# Side-chain replacements in a minibinder against Helicobacter pylori phosphate acetyltransferase

The target was phosphate acetyltransferase from Helicobacter pylori.

Target sequence: MGLEKKAKKQIKKVVLPESEDERILKAAHRLNAMGAVGLILLGDKEAINSKNLNLNLENVEIIDPSTSHYREEFANSLYELRKSKGLSEQEAEQLVLDKTYFATMLVHSGYAHAMVSGVNHS

Starting binder: QAVRDIRLNDSPAMAAREPAFRDVARVIAEEPLERGERPGYFLVILADGRRFLFDPETGRATELPQ

The predicted pose of the binder on its target:
Amino acid sequence: MGLEKKAKKQIKKVVLPESEDERILKAAHRLNAMGAVGLILLGDKEAINSKNLNLNLENVEIIDPSTSHYREEFANSLYELRKSKGLSEQEAEQLVLDKTYFATMLVHSGYAHAMVSGVNHS
Amino acid sequence: QAVRDIRLNDSPAMAAREPAFRDVARVIAEEPLERGERPGYFLVILADGRRFLFDPETGRATELPQ
Repeated sequence: MGLEKKAKKQIKKVVLPESEDERILKAAHRLNAMGAVGLILLGDKEAINSKNLNLNLENVEIIDPSTSHYREEFANSLYELRKSKGLSEQEAEQLVLDKTYFATMLVHSGYAHAMVSGVNHS
Repeated sequence: QAVRDIRLNDSPAMAAREPAFRDVARVIAEEPLERGERPGYFLVILADGRRFLFDPETGRATELPQ
């Protein structure tokens, strides 16, 4: 009896918004190598590559909120969700540039299954 | 205090049914820590809108209210 050969047929996609954190990048490298989960990193691809960490992120999707074609959709959705609480369209446009908000909107809109982010107090 | 008793390996939340999300938090927590950099909790948001606070040291996931 060999190991279960359960192919990763329903790979979940997880957003990691903290691409400035080298530990997150190293974890993304390890997770990518394991092949058990699909990953989305939020940030500038050139800035990530310039860290010179010699990591293989080839199969990791990298989205920059500031240039993403999702930006307008997410701003509109956030506005609709929060306008009854006083959020303006202009405020929504600014908030979706924030990586945590953008990641939340990826999950809310169905483009990812979950977001995992650290909780820091500093 | 009404505390849900969530066993480390038997959480009734969606996170227990989706081990990949917990594995992501665990792999991140396993990276070498520099002193004082990581507070020890992770926010996990699922597509169905549920939010969890995951503690990688204990393996507990606590569902947050809406």

All structures and outcomes here are a model's predictions, unverified by experiment.

## 1. V27D, L33W and E37Y

With V27D, L33W and E37Y in the binder, the modelled interaction got weaker and no reliable pose emerged. V27, in the binder's helix, had rested against the target's A27, R30 and L31, a partly nonpolar patch where a carboxylate could be costly. The binder's loop residues L33 and E37 had both met target R23, and tyrosine could not reproduce the salt bridge made by E37.

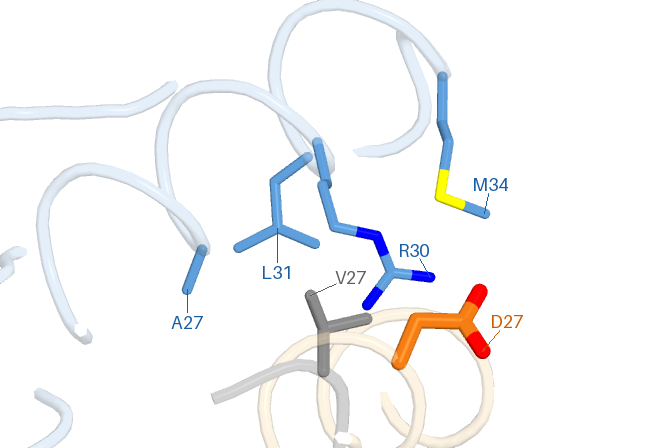
V27D beside target A27, R30, L31 and M34, with the old side chain gray, the new one orange and target residues blue. The close-ups each come from a single predicted structure, whose polar contacts are dashed; the text goes by what most predictions agree on, which may be fewer bonds.

## 2. E31Q and L46Q

E31Q and L46Q left the prediction essentially level. In the binder's loop, Q31 kept the packing against target R23, K26 and A27 but gave up the salt bridge to R30, suggesting that this bridge was dispensable. Binder strand position 46 only grazed target V107, H113 and A114 with either side chain. The starting design remained the current lead.

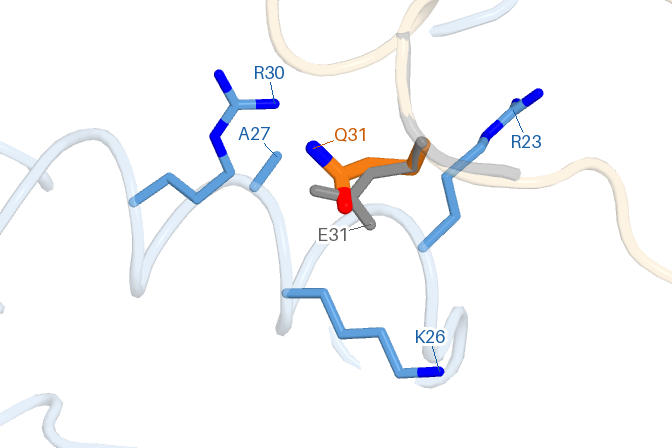
E31Q with target R23, K26, A27 and R30.

## 3. V24M, A25R and L33N

The variant carrying V24M, A25R and L33N came out behind in the prediction, without a dependable pose. The binder's helical V24 had nestled among target V14, L31, V37 and V116, and methionine may have been too long for that hydrophobic site. Binder A25 had only brushed target V116, while N33 offered less nonpolar surface than leucine for target R23.

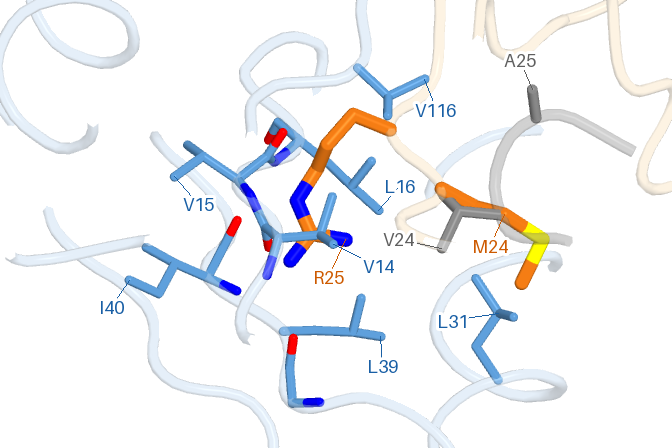
V24M and A25R overlaid on the earlier pose, near target V14, L16, L31 and V116.

## 4. F21R and I45V

Combining F21R with I45V brought a predicted loss and left the placement uncertain. F21, in the binder's helix, had lain against target K12, V14, H113 and A114, so arginine might have put a positive charge beside a lysine. Binder strand residue I45 had both packed against target M115 and hydrogen-bonded to its backbone. Valine could in principle keep that bond, though with a smaller side chain.

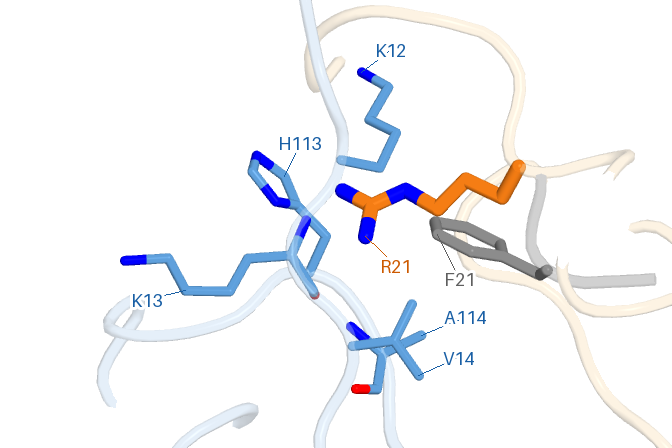
F21R overlaid on the earlier pose, with target K12, V14, H113 and A114.

## 5. D23K and A25P

D23K and A25P weakened the modelled interaction, and no convincing pose was found. Binder D23 and A25 had made only glancing contact with target L31 and V116, respectively, so the old contacts explained little. Proline may have disturbed the binder's helix, although the charge reversal at position 23 could also have contributed.

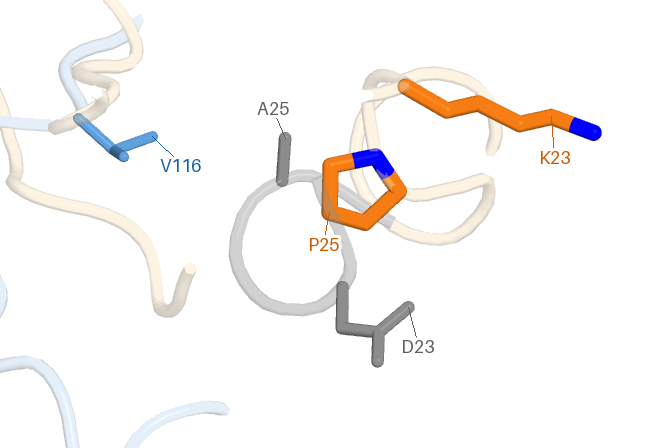
A25P and D23K overlaid on the earlier pose, near target V116.

## 6. L33E and E37I

For L33E with E37I, the prediction was about unchanged, a doubtful tie because the variant had no trustworthy pose. Both binder loop positions had contacted target R23, L33 by packing and E37 through a salt bridge. The replacements roughly exchanged their nonpolar and acidic roles, but whether E33 took over the bridge could not be established.

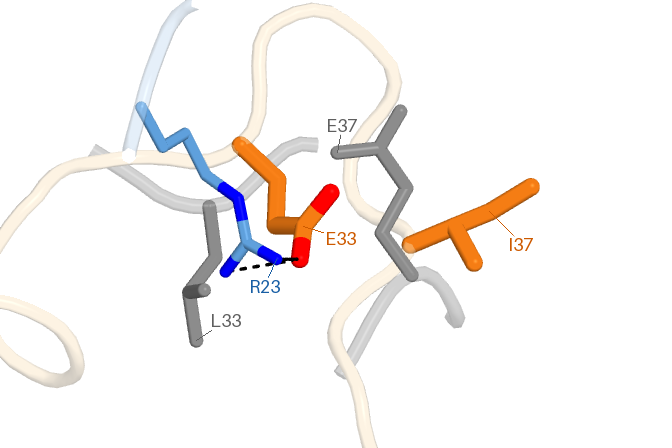
L33E and E37I with target R23.

## 7. E18I, R38K and Y41F

E18I, R38K and Y41F, all in binder loops, made no real difference to the prediction. I18 lost the packing that glutamate had made against target K12, and position 38 had no persistent contact before or after. F41 retained the backbone hydrogen bond to target V119, which did not require tyrosine's hydroxyl.

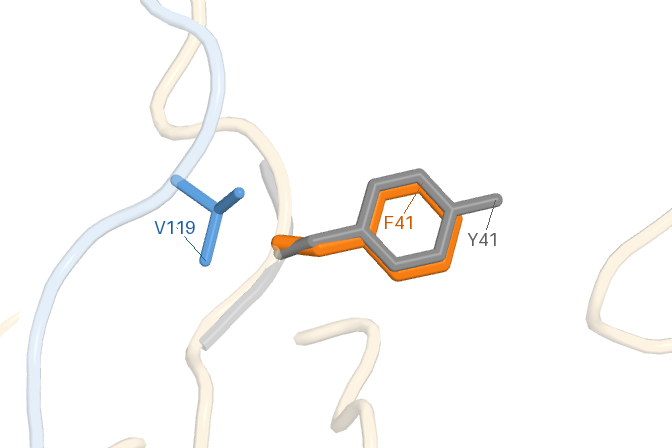
Y41F beside target V119.

## 8. V24Y, A25I and P39M

With V24Y, A25I and P39M, the binder fell behind in the prediction and its pose was unreliable. Tyrosine was a bulky substitute for the valine that fitted among target V14, L31, V37 and V116. Binder A25 had hardly reached the target, and loop residue P39 had no lasting contact. As in variant 3, crowding at position 24 was plausible, but both variants also enlarged position 25.

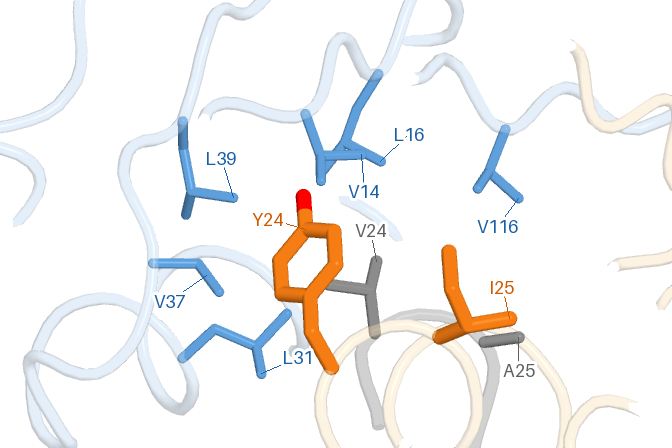
V24Y and A25I with target V14, L16, L31, V37, L39 and V116.

## 9. E18W, F21D and L33Q

The replacements E18W, F21D and L33Q produced a predicted loss, with no well-defined pose. Binder E18 had touched target K12, and binder L33 had touched target R23. Aspartate at 21 removed the ring that had covered target K12, V14, H113 and A114. Both charges had now accompanied losses at this position, consistent with a preference for a nonpolar side chain, though neither was tested alone.

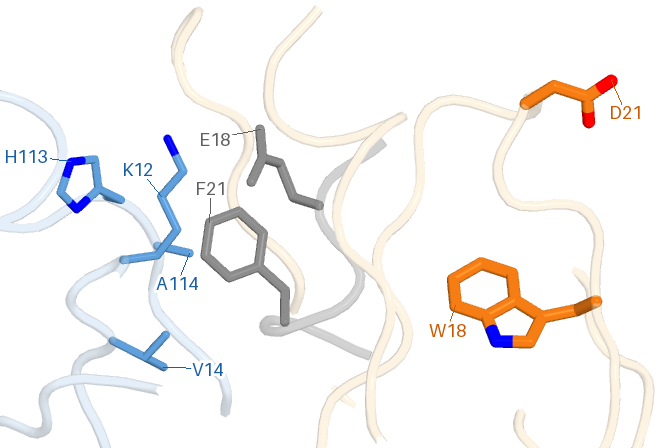
F21D and E18W overlaid on the earlier pose, with target K12, V14, H113 and A114.

## 10. E30A and E31V

E30A and E31V gave a large predicted gain, and this variant became the current lead. Both binder glutamates, at the end of the helix and the start of the following loop, had formed salt bridges with target R30. Now A30 packed against target A27 and L31 and made a backbone hydrogen bond to R30, while V31 lightly touched target R23, I24, A27 and R30.

The pose shifted as well. Binder E18 and F21 left target K12, and F21 also left V14. Meanwhile, binder A20 met target H113, and binder D23 packed against target V37 and hydrogen-bonded to H113. Smaller, nonpolar side chains probably let the helix settle in a way that outweighed the lost salt bridges, but neither replacement could be credited alone.

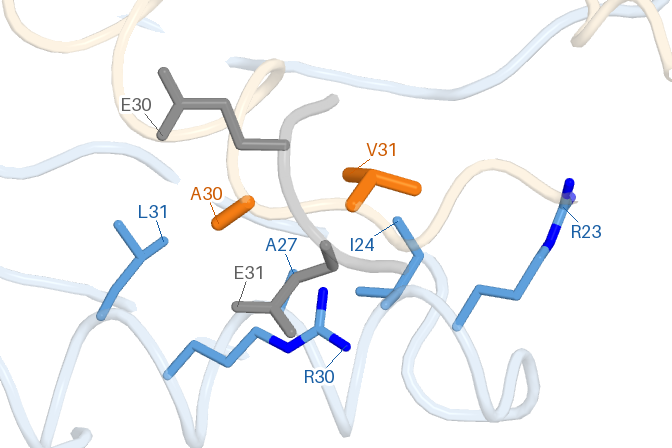
E31V and E30A, with the old binder overlaid on the new pose, near target R23, I24, A27, R30 and L31.

## 11. D23E, L43F and I45P

After D23E, L43F and I45P, the modelled interaction was much weaker and the pose was different. The binder's L43 and I45 had paired, backbone to backbone, with target S117 and M115. Proline has no amide hydrogen to donate, and P45 merely grazed target V107 while F43 bonded to M115 instead, suggesting that the strand had slipped out of register. Binder E23 touched target M34, losing aspartate's contacts with V37 and H113.

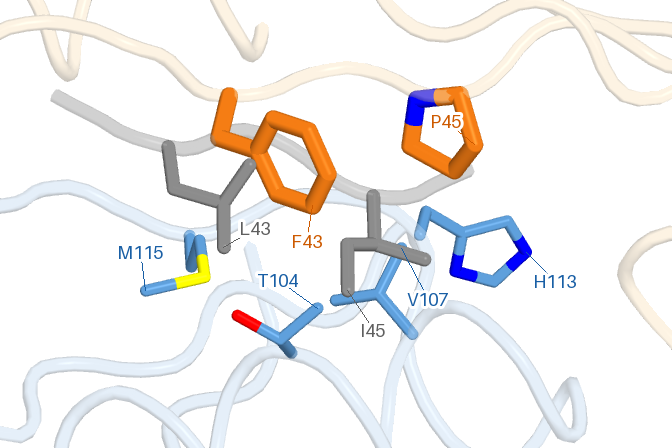
L43F and I45P, with the old binder overlaid on the new pose, near target T104, V107, H113 and M115.

## 12. I28T, F42Y and A47P

Together, I28T, F42Y and A47P caused a large predicted loss, leaving no credible pose. The binder's helical I28 and strand residue F42 had both packed against target V116, with F42 also reaching G118. Each replacement brought a hydroxyl to this nonpolar patch. Proline at binder position 47, previously in slight contact around target V107 and H113, may also have strained the loop after the strand.

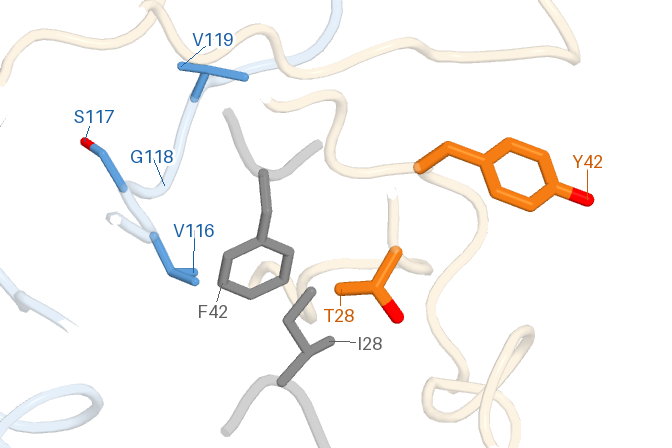
F42Y and I28T overlaid on the earlier pose, with target V116, S117, G118 and V119.

## 13. A20S, R38I and Y41D

A20S, R38I and Y41D put the variant far behind in the prediction, with its placement unresolved. Binder A20 had packed against target H113, while R38 had no regular partner. Binder Y41 had hydrogen-bonded through its backbone to target V119. Since phenylalanine was tolerated there in variant 7, the ring may have supported the local structure, although the more polar S20 was another possible cause.

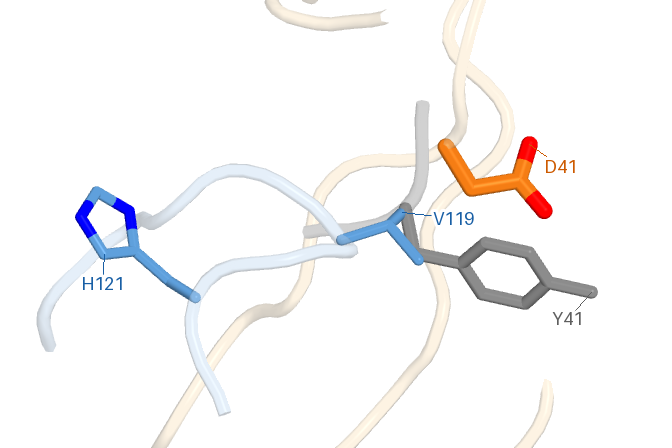
Y41D with target V119 and H121.

## 14. M14D and F21L

With M14D and F21L, the modelled interaction became much weaker and lacked a reliable pose. Neither the binder's loop residue M14 nor its helical F21 consistently touched the target in the current lead, so direct contacts did not explain the result. One or both may have helped hold the binder's own fold.

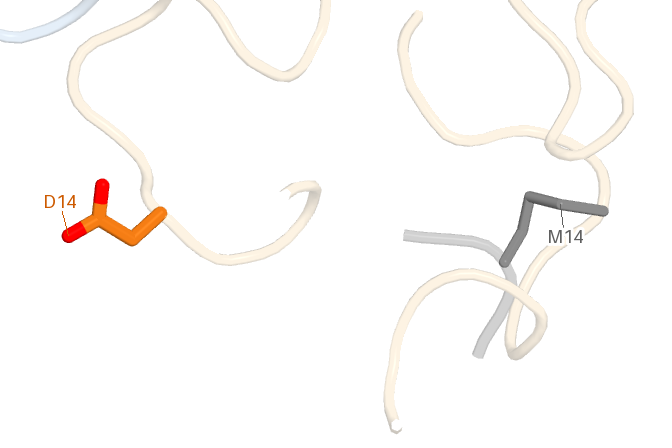
M14D overlaid on the earlier pose, with no target residue near enough to draw.

## 15. E37Q, L43V and I45T

The combination of E37Q, L43V and I45T came out ahead in the prediction and became the current lead. Binder V43 kept the backbone bond to target S117 but lost leucine's packing against M115. Binder T45 kept both its backbone bond and its packing with target M115, and position 37 still had no stable contact.

Elsewhere, binder R26 gained packing against target V37, and binder V31 against target R23 and A27. Valine and threonine are compact, beta-branched residues that suit strands, so they may have supported the pairing while letting the helix sit closer.

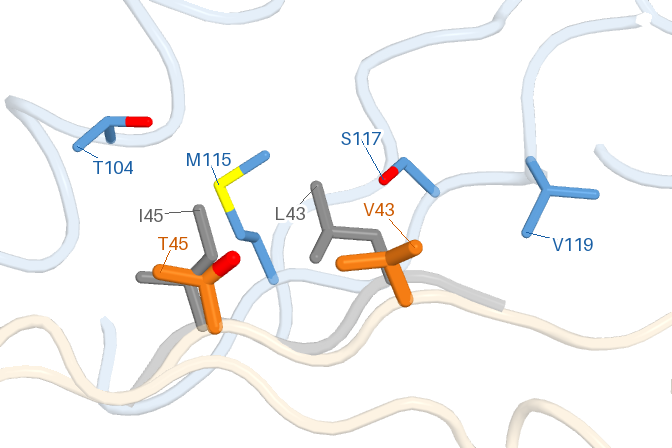
I45T and L43V with target T104, M115, S117 and V119.

## 16. S11D, R17L and F42R

S11D, R17L and F42R yielded neither a predicted gain nor a loss, so the current lead stayed. Binder loop positions 11 and 17 had no sustained target contact either way. Binder R42 still packed against target V116, added G118 and formed a salt bridge with target E18, but also approached the like-charged R23. The pose shifted, trading the contacts of binder A20 and D23 with target H113 and V37 for packing of binder A20 and F21 around target K12 and V14. These changes may have roughly cancelled.

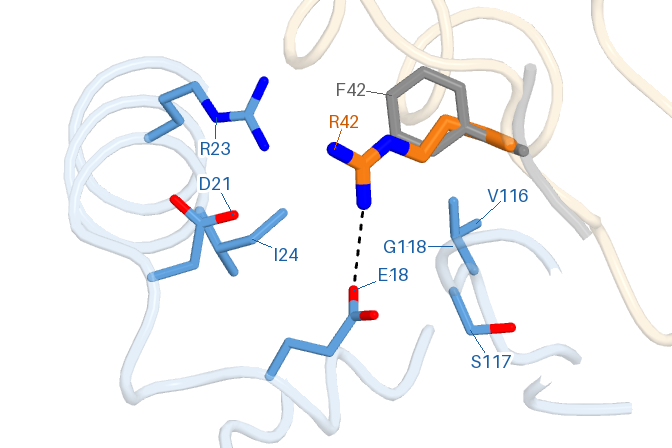
F42R with target E18, D21, R23, V116 and G118.

## 17. R17L, I28L and P32A

R17L, I28L and P32A made the modelled interaction weaker. The binder's loop residue P32 had packed against target R23, K26 and R30, and alanine kept none of this. Binder L28 met target A27 rather than V116, while position 17 stayed out of contact. The pose shifted, adding helix contacts with target A27, L31 and M34 but losing those of binder A20 and D23 with target H113 and V37. Proline's ring and isoleucine's branching may both have helped seat the helix.

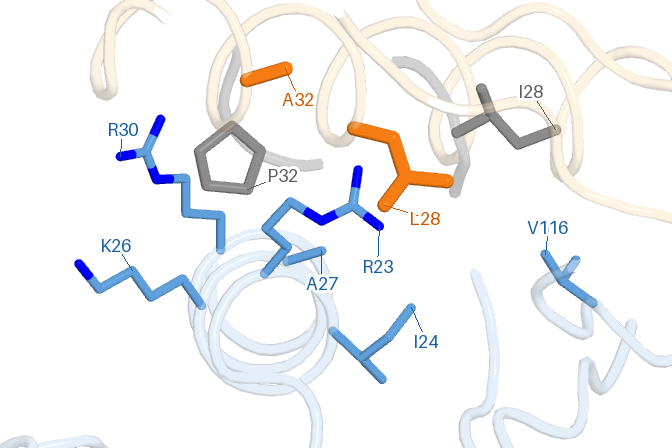
P32A and I28L with target R23, K26, A27, R30 and V116.

## 18. A16E and F42R

Pairing A16E with F42R led to a large predicted loss. Binder loop position 16 made no persistent contact before or after. Binder R42 again lay against target V116 and near R23, but without the salt bridge to target E18 seen in variant 16. Binder R26, V31 and A47 also lost packing with target V37, R23 and Q10, respectively. Uncompensated repulsion could explain the difference, although A16E could not be excluded.

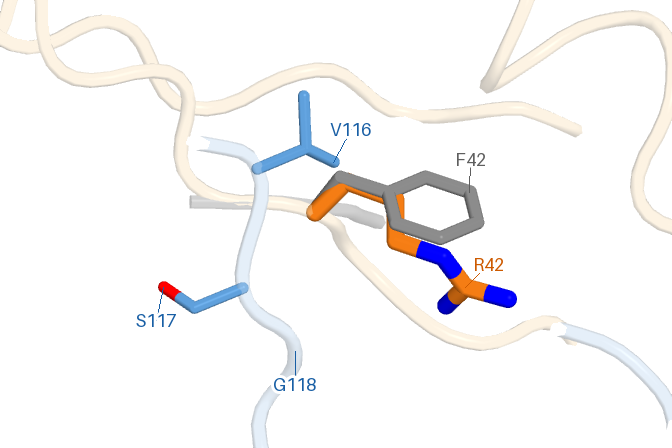
F42R with target V116, S117 and G118.

## The final design and what the target wants

Variant 15 was the best overall, carrying E30A, E31V, E37Q, L43V and I45T. It finished far ahead of the start in the prediction, with a confidently modelled interface.

Final binder: QAVRDIRLNDSPAMAAREPAFRDVARVIAAVPLERGQRPGYFVVTLADGRRFLFDPETGRATELPQ

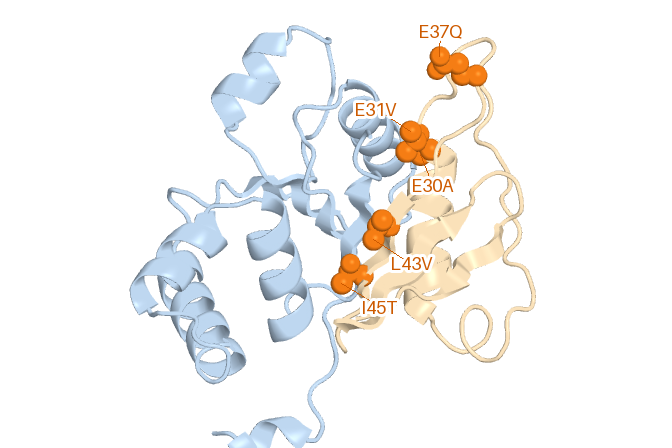
The final complex, with the target pale blue, the binder pale orange and side chains that differ from the start as orange spheres.

The predictions favored a binder strand paired with target M115 and S117, with compact, strand-friendly residues at binder positions 43 and 45. Beside it, they favored nonpolar cover from binder V24, I28 and F42 over target V116, and from binder V27 over target V14, L16 and L31.

Near target R23, A27 and R30, the small, nonpolar binder residues A30 and V31 were preferred to salt-bridging glutamates, with P32 adding packing. Toward the helix's other end, the favored design placed binder A20 and D23 at target H113, the latter with a hydrogen bond, and binder D23 and R26 against target V37.

Because replacements always came in groups, the warnings remain inferences. The predictions argued against proline within the binder's helix or pairing strand, extra bulk at 24, charge at 27, added polarity at 28, and arginine at 42 without an acidic partner. They also favored keeping binder M14, F21 and an aromatic residue at 41, even where these made little direct contact.